Designing a nanobody against a TumE family protein

A tryptophan on a beta strand, with helices close by, marks the site this nanobody is modelled against. The target is a TumE family protein from a toxin-antitoxin system in Gammaproteobacteria.

Target sequence: MNPDQGMENLLEMNGWIIQQERGYWVRLEAWRVEPSEHIPHGIRYNLTLHDHHNQRLMGFDNAHVPKAGRKRGYKGRIVEYDHQHTDMNCKGEPYCFESPAQLIEDFWTAVDDCLKKHGVIG

Starting nanobody: QVQLQESGGGSVQPGGSLTLSCAASGYTSSDIIIGWFRQAPGKENEGVAAIRLSDGLITYADSVKGRFTISRDNAKDTVYLRMNSLKPEDTAIYYCASFTYSSIRRLDDIYWGQGTQVTVSS

Predicted starting complex, target first:
């Protein structure tokens, strides 16, 4: 696949709902934004897995700036990291965006792992 | 070649109902997913409902759950979106789209219909 086509396909997938077994489902959200210090690759995304009660189980996103390393009253530069949520009780972990293809591959690997842990797939 | 044709759009008053149809053909895989998306003026694309044709697994967006029903008729190769209790915010161009689980993981072989307008106004 052409790398430019992968980016366009990711952007076109904005709003997709992909059903999984046993009522679990995936939502893909992605759109282009002006590149900035916080989003140098110019892509906003929110990729999530939900269970049959519509509870979020995990996700990859860069929709907000993480607050974990920021002090009260901090005025310095905030370095935004893309987030990965590996289960519903965890805070986001940093994720380094490489390319649309790598993002999707990493996301689906995490989805498969989560579905296996919940006994949804073998 | 996969072909998708939407129909059934129109204008309706709030509280009314419409049923959209997506005639879908040309599949080479039994693992096809048909999804309905909508795009209101000035807004991002948004997933509404999806059905996997191999086993009939269905997912809805929270915003339409309880009001919209997706179904299919295997004899006619047609997927339906029955929309009840329509609201002005449901106004959009509605698209059907198709892909397989493998195509979404590779970011390729995603096919879109032409769209059908739904307008809900008093």
């Amino acid at each position: 696949m052409n790398p430019d086509q992968g980016m366009e396909n990711l952007l076109e997938m904005n709003g997709w709902i992909i059903q999984q077994e046993r009522g679990y489902w995936v939502r893909l959200e992605a759109w282009r934004v002006e590149p900035s210090e916080h989003i140098p690759h110019g892509i906003r995304y929110n990729l999530t897995l939900h269970d049959h009660h519509n509870q979020r189980l995990m996700g990859f996103d860069n929709a907000h700036v993480p607050k974990a390393g920021r002090k009260r009253g901090y005025k310095g530069r905030i370095v935004e990291y893309d987030h990965q949520h590996t289960d519903m009780n965890c805070k986001g972990e940093p994720y380094c965006f490489e390319s649309p293809a790598q993002l999707i591959e990493d996301f689906w690997t995490a989805v498969d792992d989560c579905l296996k842990k919940h006994g949804v797939i073998g | 070649q996969v072909q998708l044709q939407e129909s059934g759009g129109g204008s309706v008053q709030p509280g009314g109902s419409l049923t959209l149809s997506c005639a879908a053909s040309g599949y080479t895989s039994s693992d096809i997913i048909i999804g309905w998306f909508r795009q209101a003026p000035g807004k991002e694309n948004e997933g509404v409902a999806a059905i996997r044709l191999s086993d009939g697994l269905i997912t809805y967006a929270d915003s339409v759950k309880g009001r919209f029903t997706i179904s299919r008729d295997n004899a006619k190769d047609t997927v339906y979106l029955r929309m009840n209790s329509l609201k002005p915010e449901d106004t959009a161009i509605y698209y059907c789209a198709s892909f397989t689980y493998s195509s979404i993981r590779r970011l390729d072989d995603i096919y879109w219909g032409q769209g059908t307008q739904v307008t809900v106004s008093s």

Numbering runs sequentially along each chain, without an antibody scheme, and makes that tryptophan the target's Trp16. The nanobody meets the site with both its framework and its variable loops, the CDRs. Every structure and outcome here is computed, with no measured affinity behind it. Each design mutates the working design, meaning the best nanobody so far.

1. Binder Ala50 in CDR2 has no steady target contact, while Leu107 in CDR3 nestles among target Met1, Gly6, Asn9, Leu10, Pro100 and Ile104. Does A50K/L107W gain or lose affinity? It loses a great deal of predicted affinity. No reliable pose emerges, so neither larger side chain can be singled out.

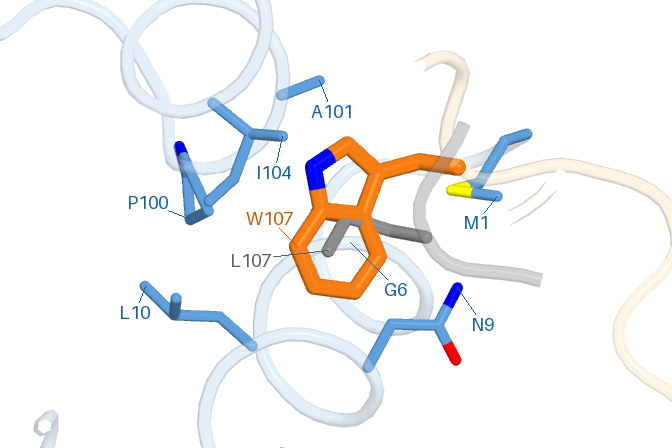
L107W near target Met1, Asn9, Leu10 and Ile104, with the old side chain gray, the new one orange and target residues blue. In every panel, a dashed line is a polar contact in that particular model; the text counts only contacts that most of the models share.

2. Neither binder Asp55 in CDR2 nor Asp109 in CDR3 touches the target steadily. What's the binding outcome of D55S/D109S? A large predicted improvement, making this the working design. Ser109 hydrogen-bonds to target Asn9, binder Ile110 now meets target Glu12, and Ser55 still has no steady contact. The new bond and less negative charge near Glu12 may help, though neither mutation is tested alone.

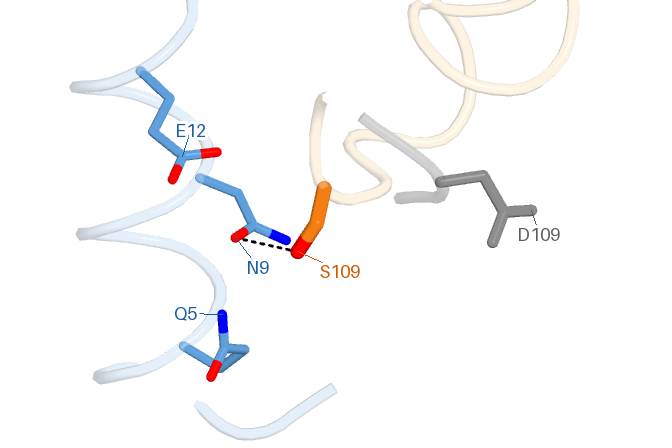
D109S near target Gln5, Asn9 and Glu12, with the old binder overlaid on the new pose.

3. Binder Leu57 in CDR2 rests on target Gln19, and binder Ala97 in CDR3 on target Trp16. What does L57V/A97V do to predicted binding? Decline, and a steep one. Both valines keep those partners, but binder Leu107 loses target Gly6 and Met13. Their branched side chains may shift how the nanobody sits.

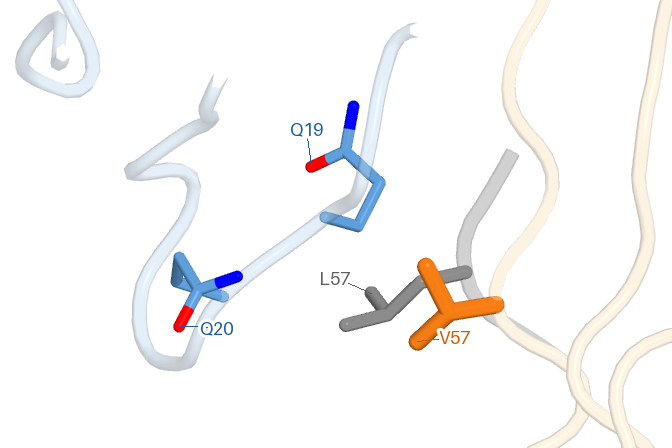
L57V beside target Gln19 and Gln20.

4. Binder Ala50 now grazes target Trp16, and binder Ile104 in CDR3 lies against target Met13 and Leu28. In what direction, if any, does A50I/I104L move binding? Sharply downward, the prediction says. With no trustworthy pose, contacts cannot explain the drop.

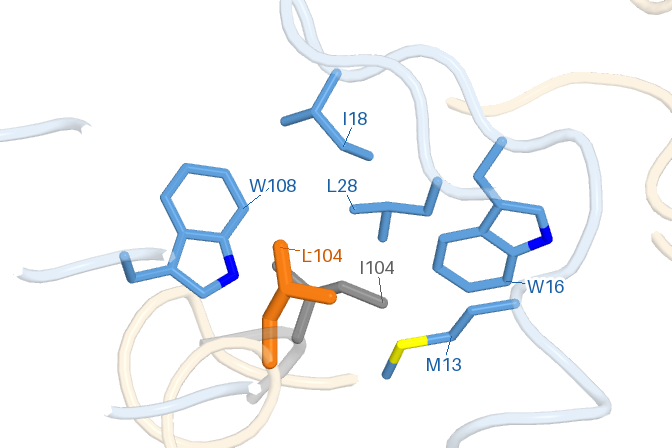
I104L among target Met13, Trp16, Ile18, Leu28 and Trp108.

5. Binder Phe99 in CDR3 presses against target Trp16 and Ile18. Does F99Y improve or worsen binding? It is predicted to worsen it greatly. Tyr99 keeps Trp16 but loses Ile18, suggesting that the added hydroxyl fits poorly in this nonpolar spot.

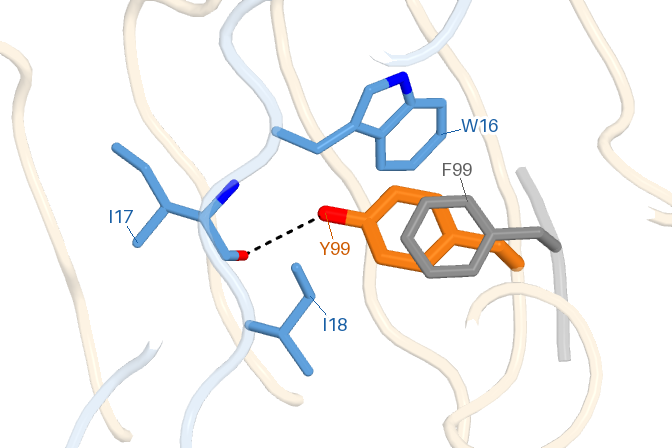
F99Y beside target Trp16, Ile17 and Ile18.

6. Binder Asp108 in CDR3 only brushes target Asn9. Does D108E gain or lose affinity? It gains predicted affinity and joins the working design. Glu108 lightly touches target Met1, Asn9 and Met13, and binder Tyr101 picks up packing with target Gln20. The same charge on a longer arm may sit more comfortably, though such faint contacts explain little.

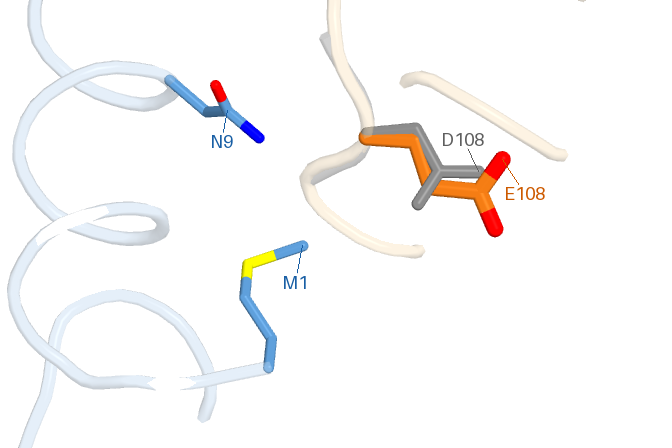
D108E near target Met1 and Asn9.

7. Binder Tyr101 in CDR3 contacts target Ile18 and Trp108 and hydrogen-bonds to Gln20, while binder Leu107 occupies its largely helical pocket. What's the binding outcome of Y101Q/L107W? A large computed reduction. Gln101 only skims the target strand, and Trp107 loses target Gly6, Pro100, Ala101 and a backbone hydrogen bond to Asn9. Both the missing ring at 101 and the extra bulk at 107 may contribute.

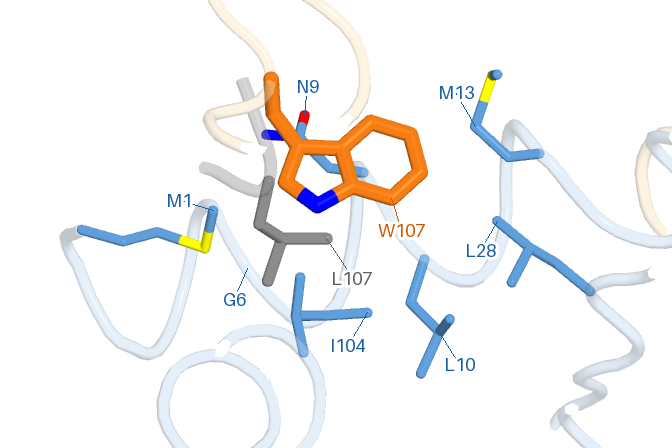
L107W among target Met1, Asn9, Leu10, Met13 and Ile104.

8. Binder Ile58 in CDR2 just reaches target Gln19, and binder Ser109 hydrogen-bonds to target Asn9. What word describes the effect of I58L/S109G? Decline, by a wide predicted margin. Neither new residue holds a steady contact. Losing the serine hydroxyl is a plausible cause, although the paired mutation leaves that open.

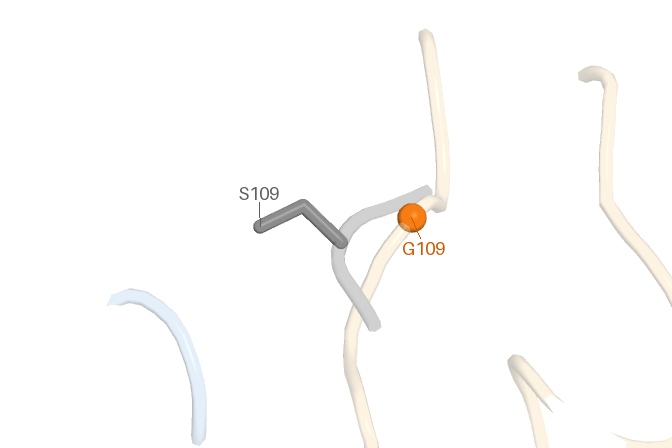
S109G, with the old binder overlaid on the new pose and no target residue near enough to draw.

9. In CDR3, binder Arg106 grazes target Met1, and binder Glu108 brushes target Met1, Asn9 and Met13. Which way, if any, does R106I/E108W move binding? Far downward in the prediction. Trading these charges for hydrophobic side chains yields no dependable pose, so the cause is unclear.

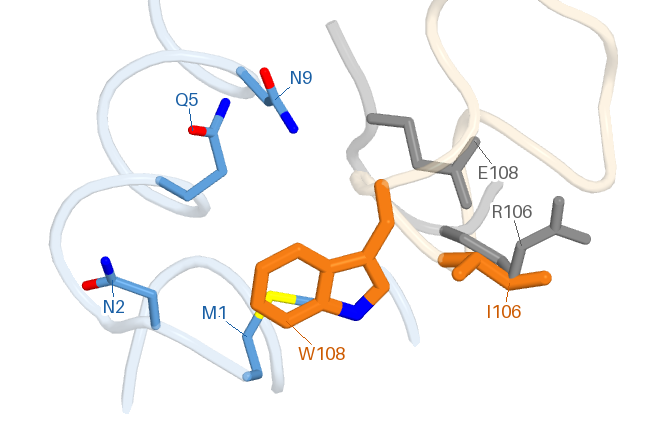
R106I/E108W near target Met1, Asn2, Gln5 and Asn9.

10. With Glu108 in the working design, binder Phe99 still lies on target Trp16 and Ile18. Does F99Y improve or worsen binding in this background? It again worsens predicted binding greatly. The Ile18 contact disappears once more, strengthening the inference that the hydroxyl is unwelcome.

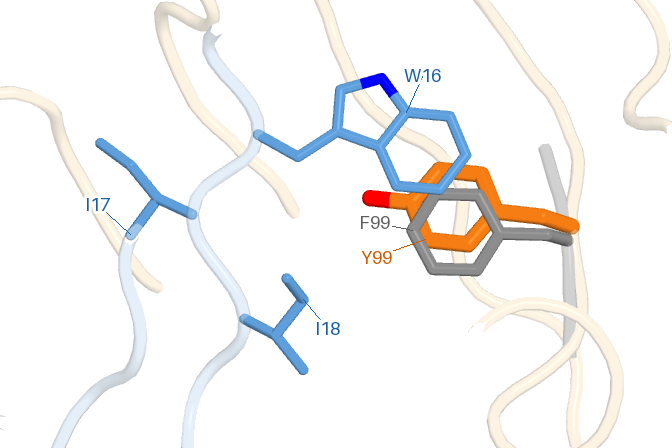
F99Y with target Trp16, Ile17 and Ile18.

11. Binder Ile33 in CDR1 touches target Trp16, and binder Ile110 in CDR3 spans target Glu12, Met13 and Trp16. Does I33T/I110N gain or lose affinity? It is expected to lose heavily. No convincing pose is found, but polar replacements could plausibly strip hydrophobic cover from Trp16.

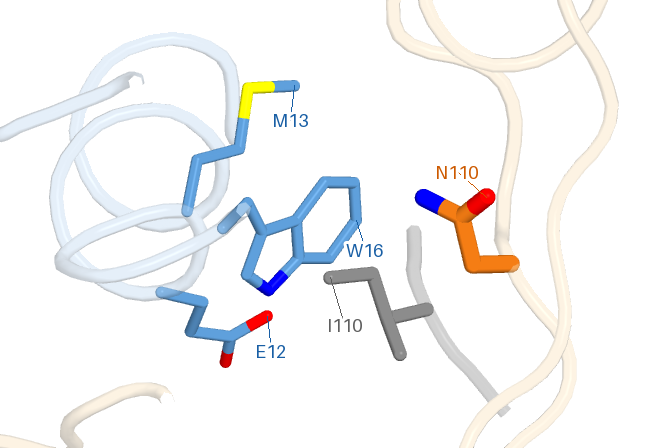
I110N beside target Glu12, Met13 and Trp16.

12. Binder Arg52 in CDR2 hydrogen-bonds to the backbone of target Gln19. What's the binding outcome of R52D? A large predicted reduction. Asp52 makes no steady contact, and binder Tyr101 loses its hold on target Gln20. A short, negative side chain probably cannot replace arginine's long reach as a hydrogen-bond donor.

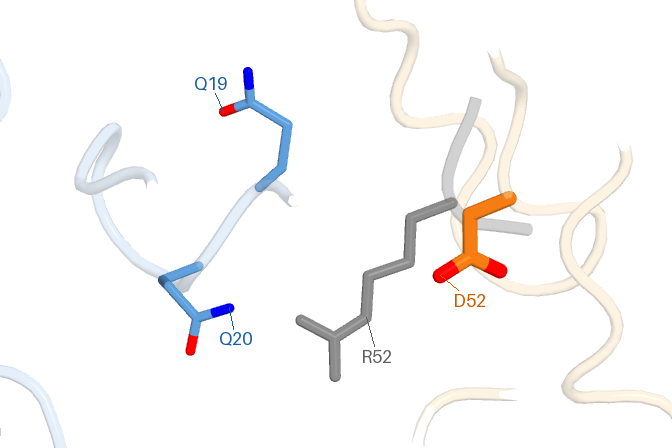
R52D near target Gln19 and Gln20.

13. Binder Ala97 sits against target Trp16. What is the predicted consequence of A97G? Improvement, so it enters the working design. Gly97 hardly touches Trp16, but binder Trp112 now packs there, and the backbone of binder Ile110 hydrogen-bonds to target Glu12. Removing a methyl group may let these neighbours settle closer.

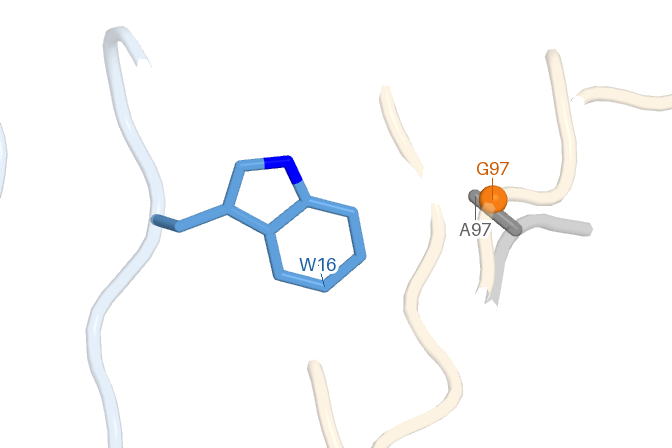
A97G beside target Trp16.

14. Binder Gly97 makes only glancing contact with target Trp16. In what direction, if any, does G97K move binding? Steeply downward, as modelled. Lys97 reaches Trp16, but hydrogen bonds vanish from binder Ser109 to target Asn9 and from binder Ile110 and Trp112 to target Glu12. The long, charged side chain probably props the surfaces apart.

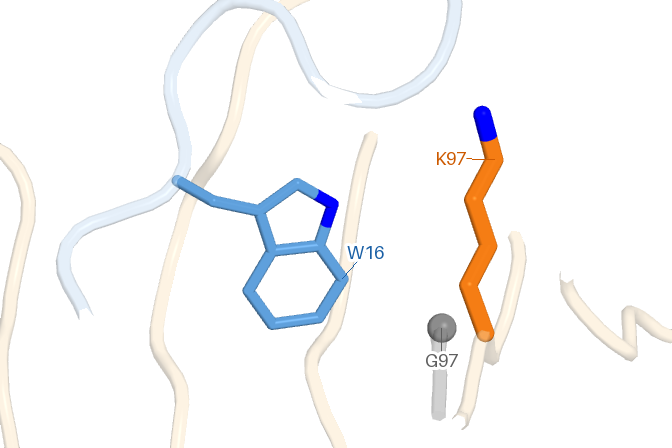
G97K beside target Trp16.

15. Binder Ser98 in CDR3 lightly touches target Trp16. Does S98Y improve or worsen binding? It worsens computed binding considerably. Tyr98 finds no steady partner, while binder Ile104 loses target Ile18 and binder Ile110 loses target Met13. The ring may distort the loop.

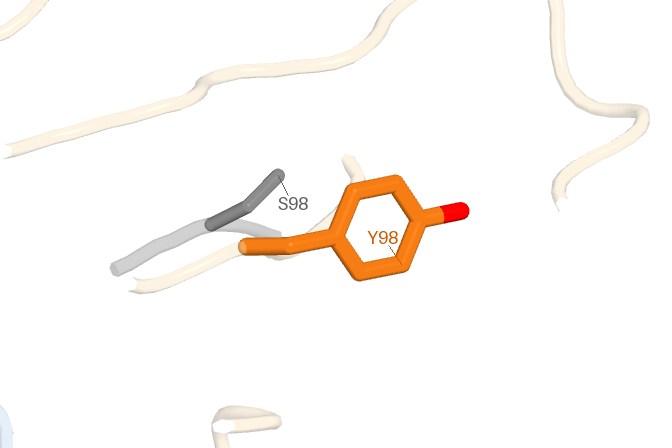
S98Y, with no target residue near enough to draw.

16. Binder Leu107 is surrounded by target residues including Leu10, Met13, Pro100, Ala101 and Ile104. Does L107E gain or lose affinity? Predicted affinity falls a long way. There is no reliable pose to inspect, but burying a charge in this mostly nonpolar pocket is likely costly.

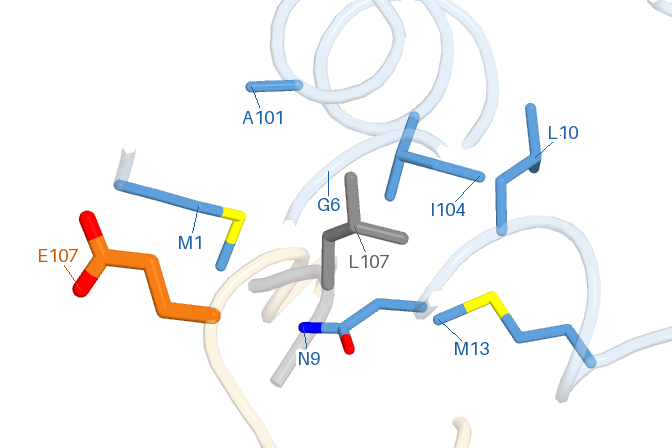
L107E overlaid on the earlier design's pose, near target Asn9, Leu10, Met13 and Ile104.

17. Binder Ile33 leans on target Trp16. What's the binding outcome of I33Y? A large modelled reduction. Tyr33 instead meets target Ile18 and hydrogen-bonds to the Gln19 backbone, while binder Ser109 loses its bond to target Asn9 and binder Ile110 loses target Met13. The new contacts apparently fail to repay the disruption.

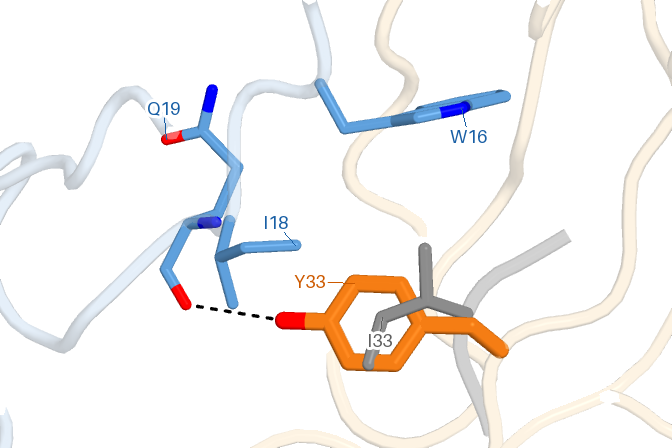
I33Y among target Trp16, Ile18 and Gln19.

The best overall is design 13, which carries D55S/A97G/D108E/D109S. It is predicted to bind far better than the start, with a confidently modelled interface.

Final nanobody: QVQLQESGGGSVQPGGSLTLSCAASGYTSSDIIIGWFRQAPGKENEGVAAIRLSSGLITYADSVKGRFTISRDNAKDTVYLRMNSLKPEDTAIYYCGSFTYSSIRRLESIYWGQGTQVTVSS

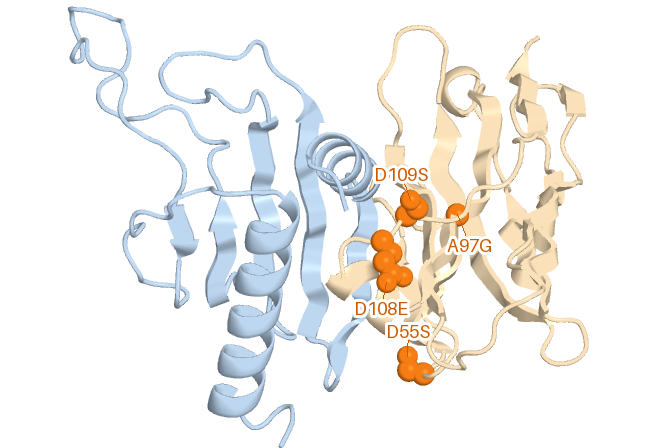
The final complex, with the target pale blue, the binder pale orange and side chains that differ from the start as orange spheres.

The predictions favor a closely fitted hydrophobic surface against this target. Binder Leu107 fills the pocket between the target's helices, while binder Ile33, Phe37, Ala50, Phe99, Ile110 and Trp112 surround target Trp16, with glycine preferred at binder position 97. Binder Tyr101 and Ile104 cover target Ile18.

Around that core, the favored design places polar partners: binder Arg52 at the target's Gln19 backbone, binder Ser109 at target Asn9, and binder Arg105 in a salt bridge with target Asp112, though Arg105 is never varied. Glutamate is preferred to aspartate at binder position 108.

The predictions disfavor a negative charge at binder positions 52 and 107, lysine at 97, and tyrosine at 33, 98 or 99. Tryptophan at 107 and small polar replacements at 33 and 110 also look risky, although that evidence comes only from paired mutations.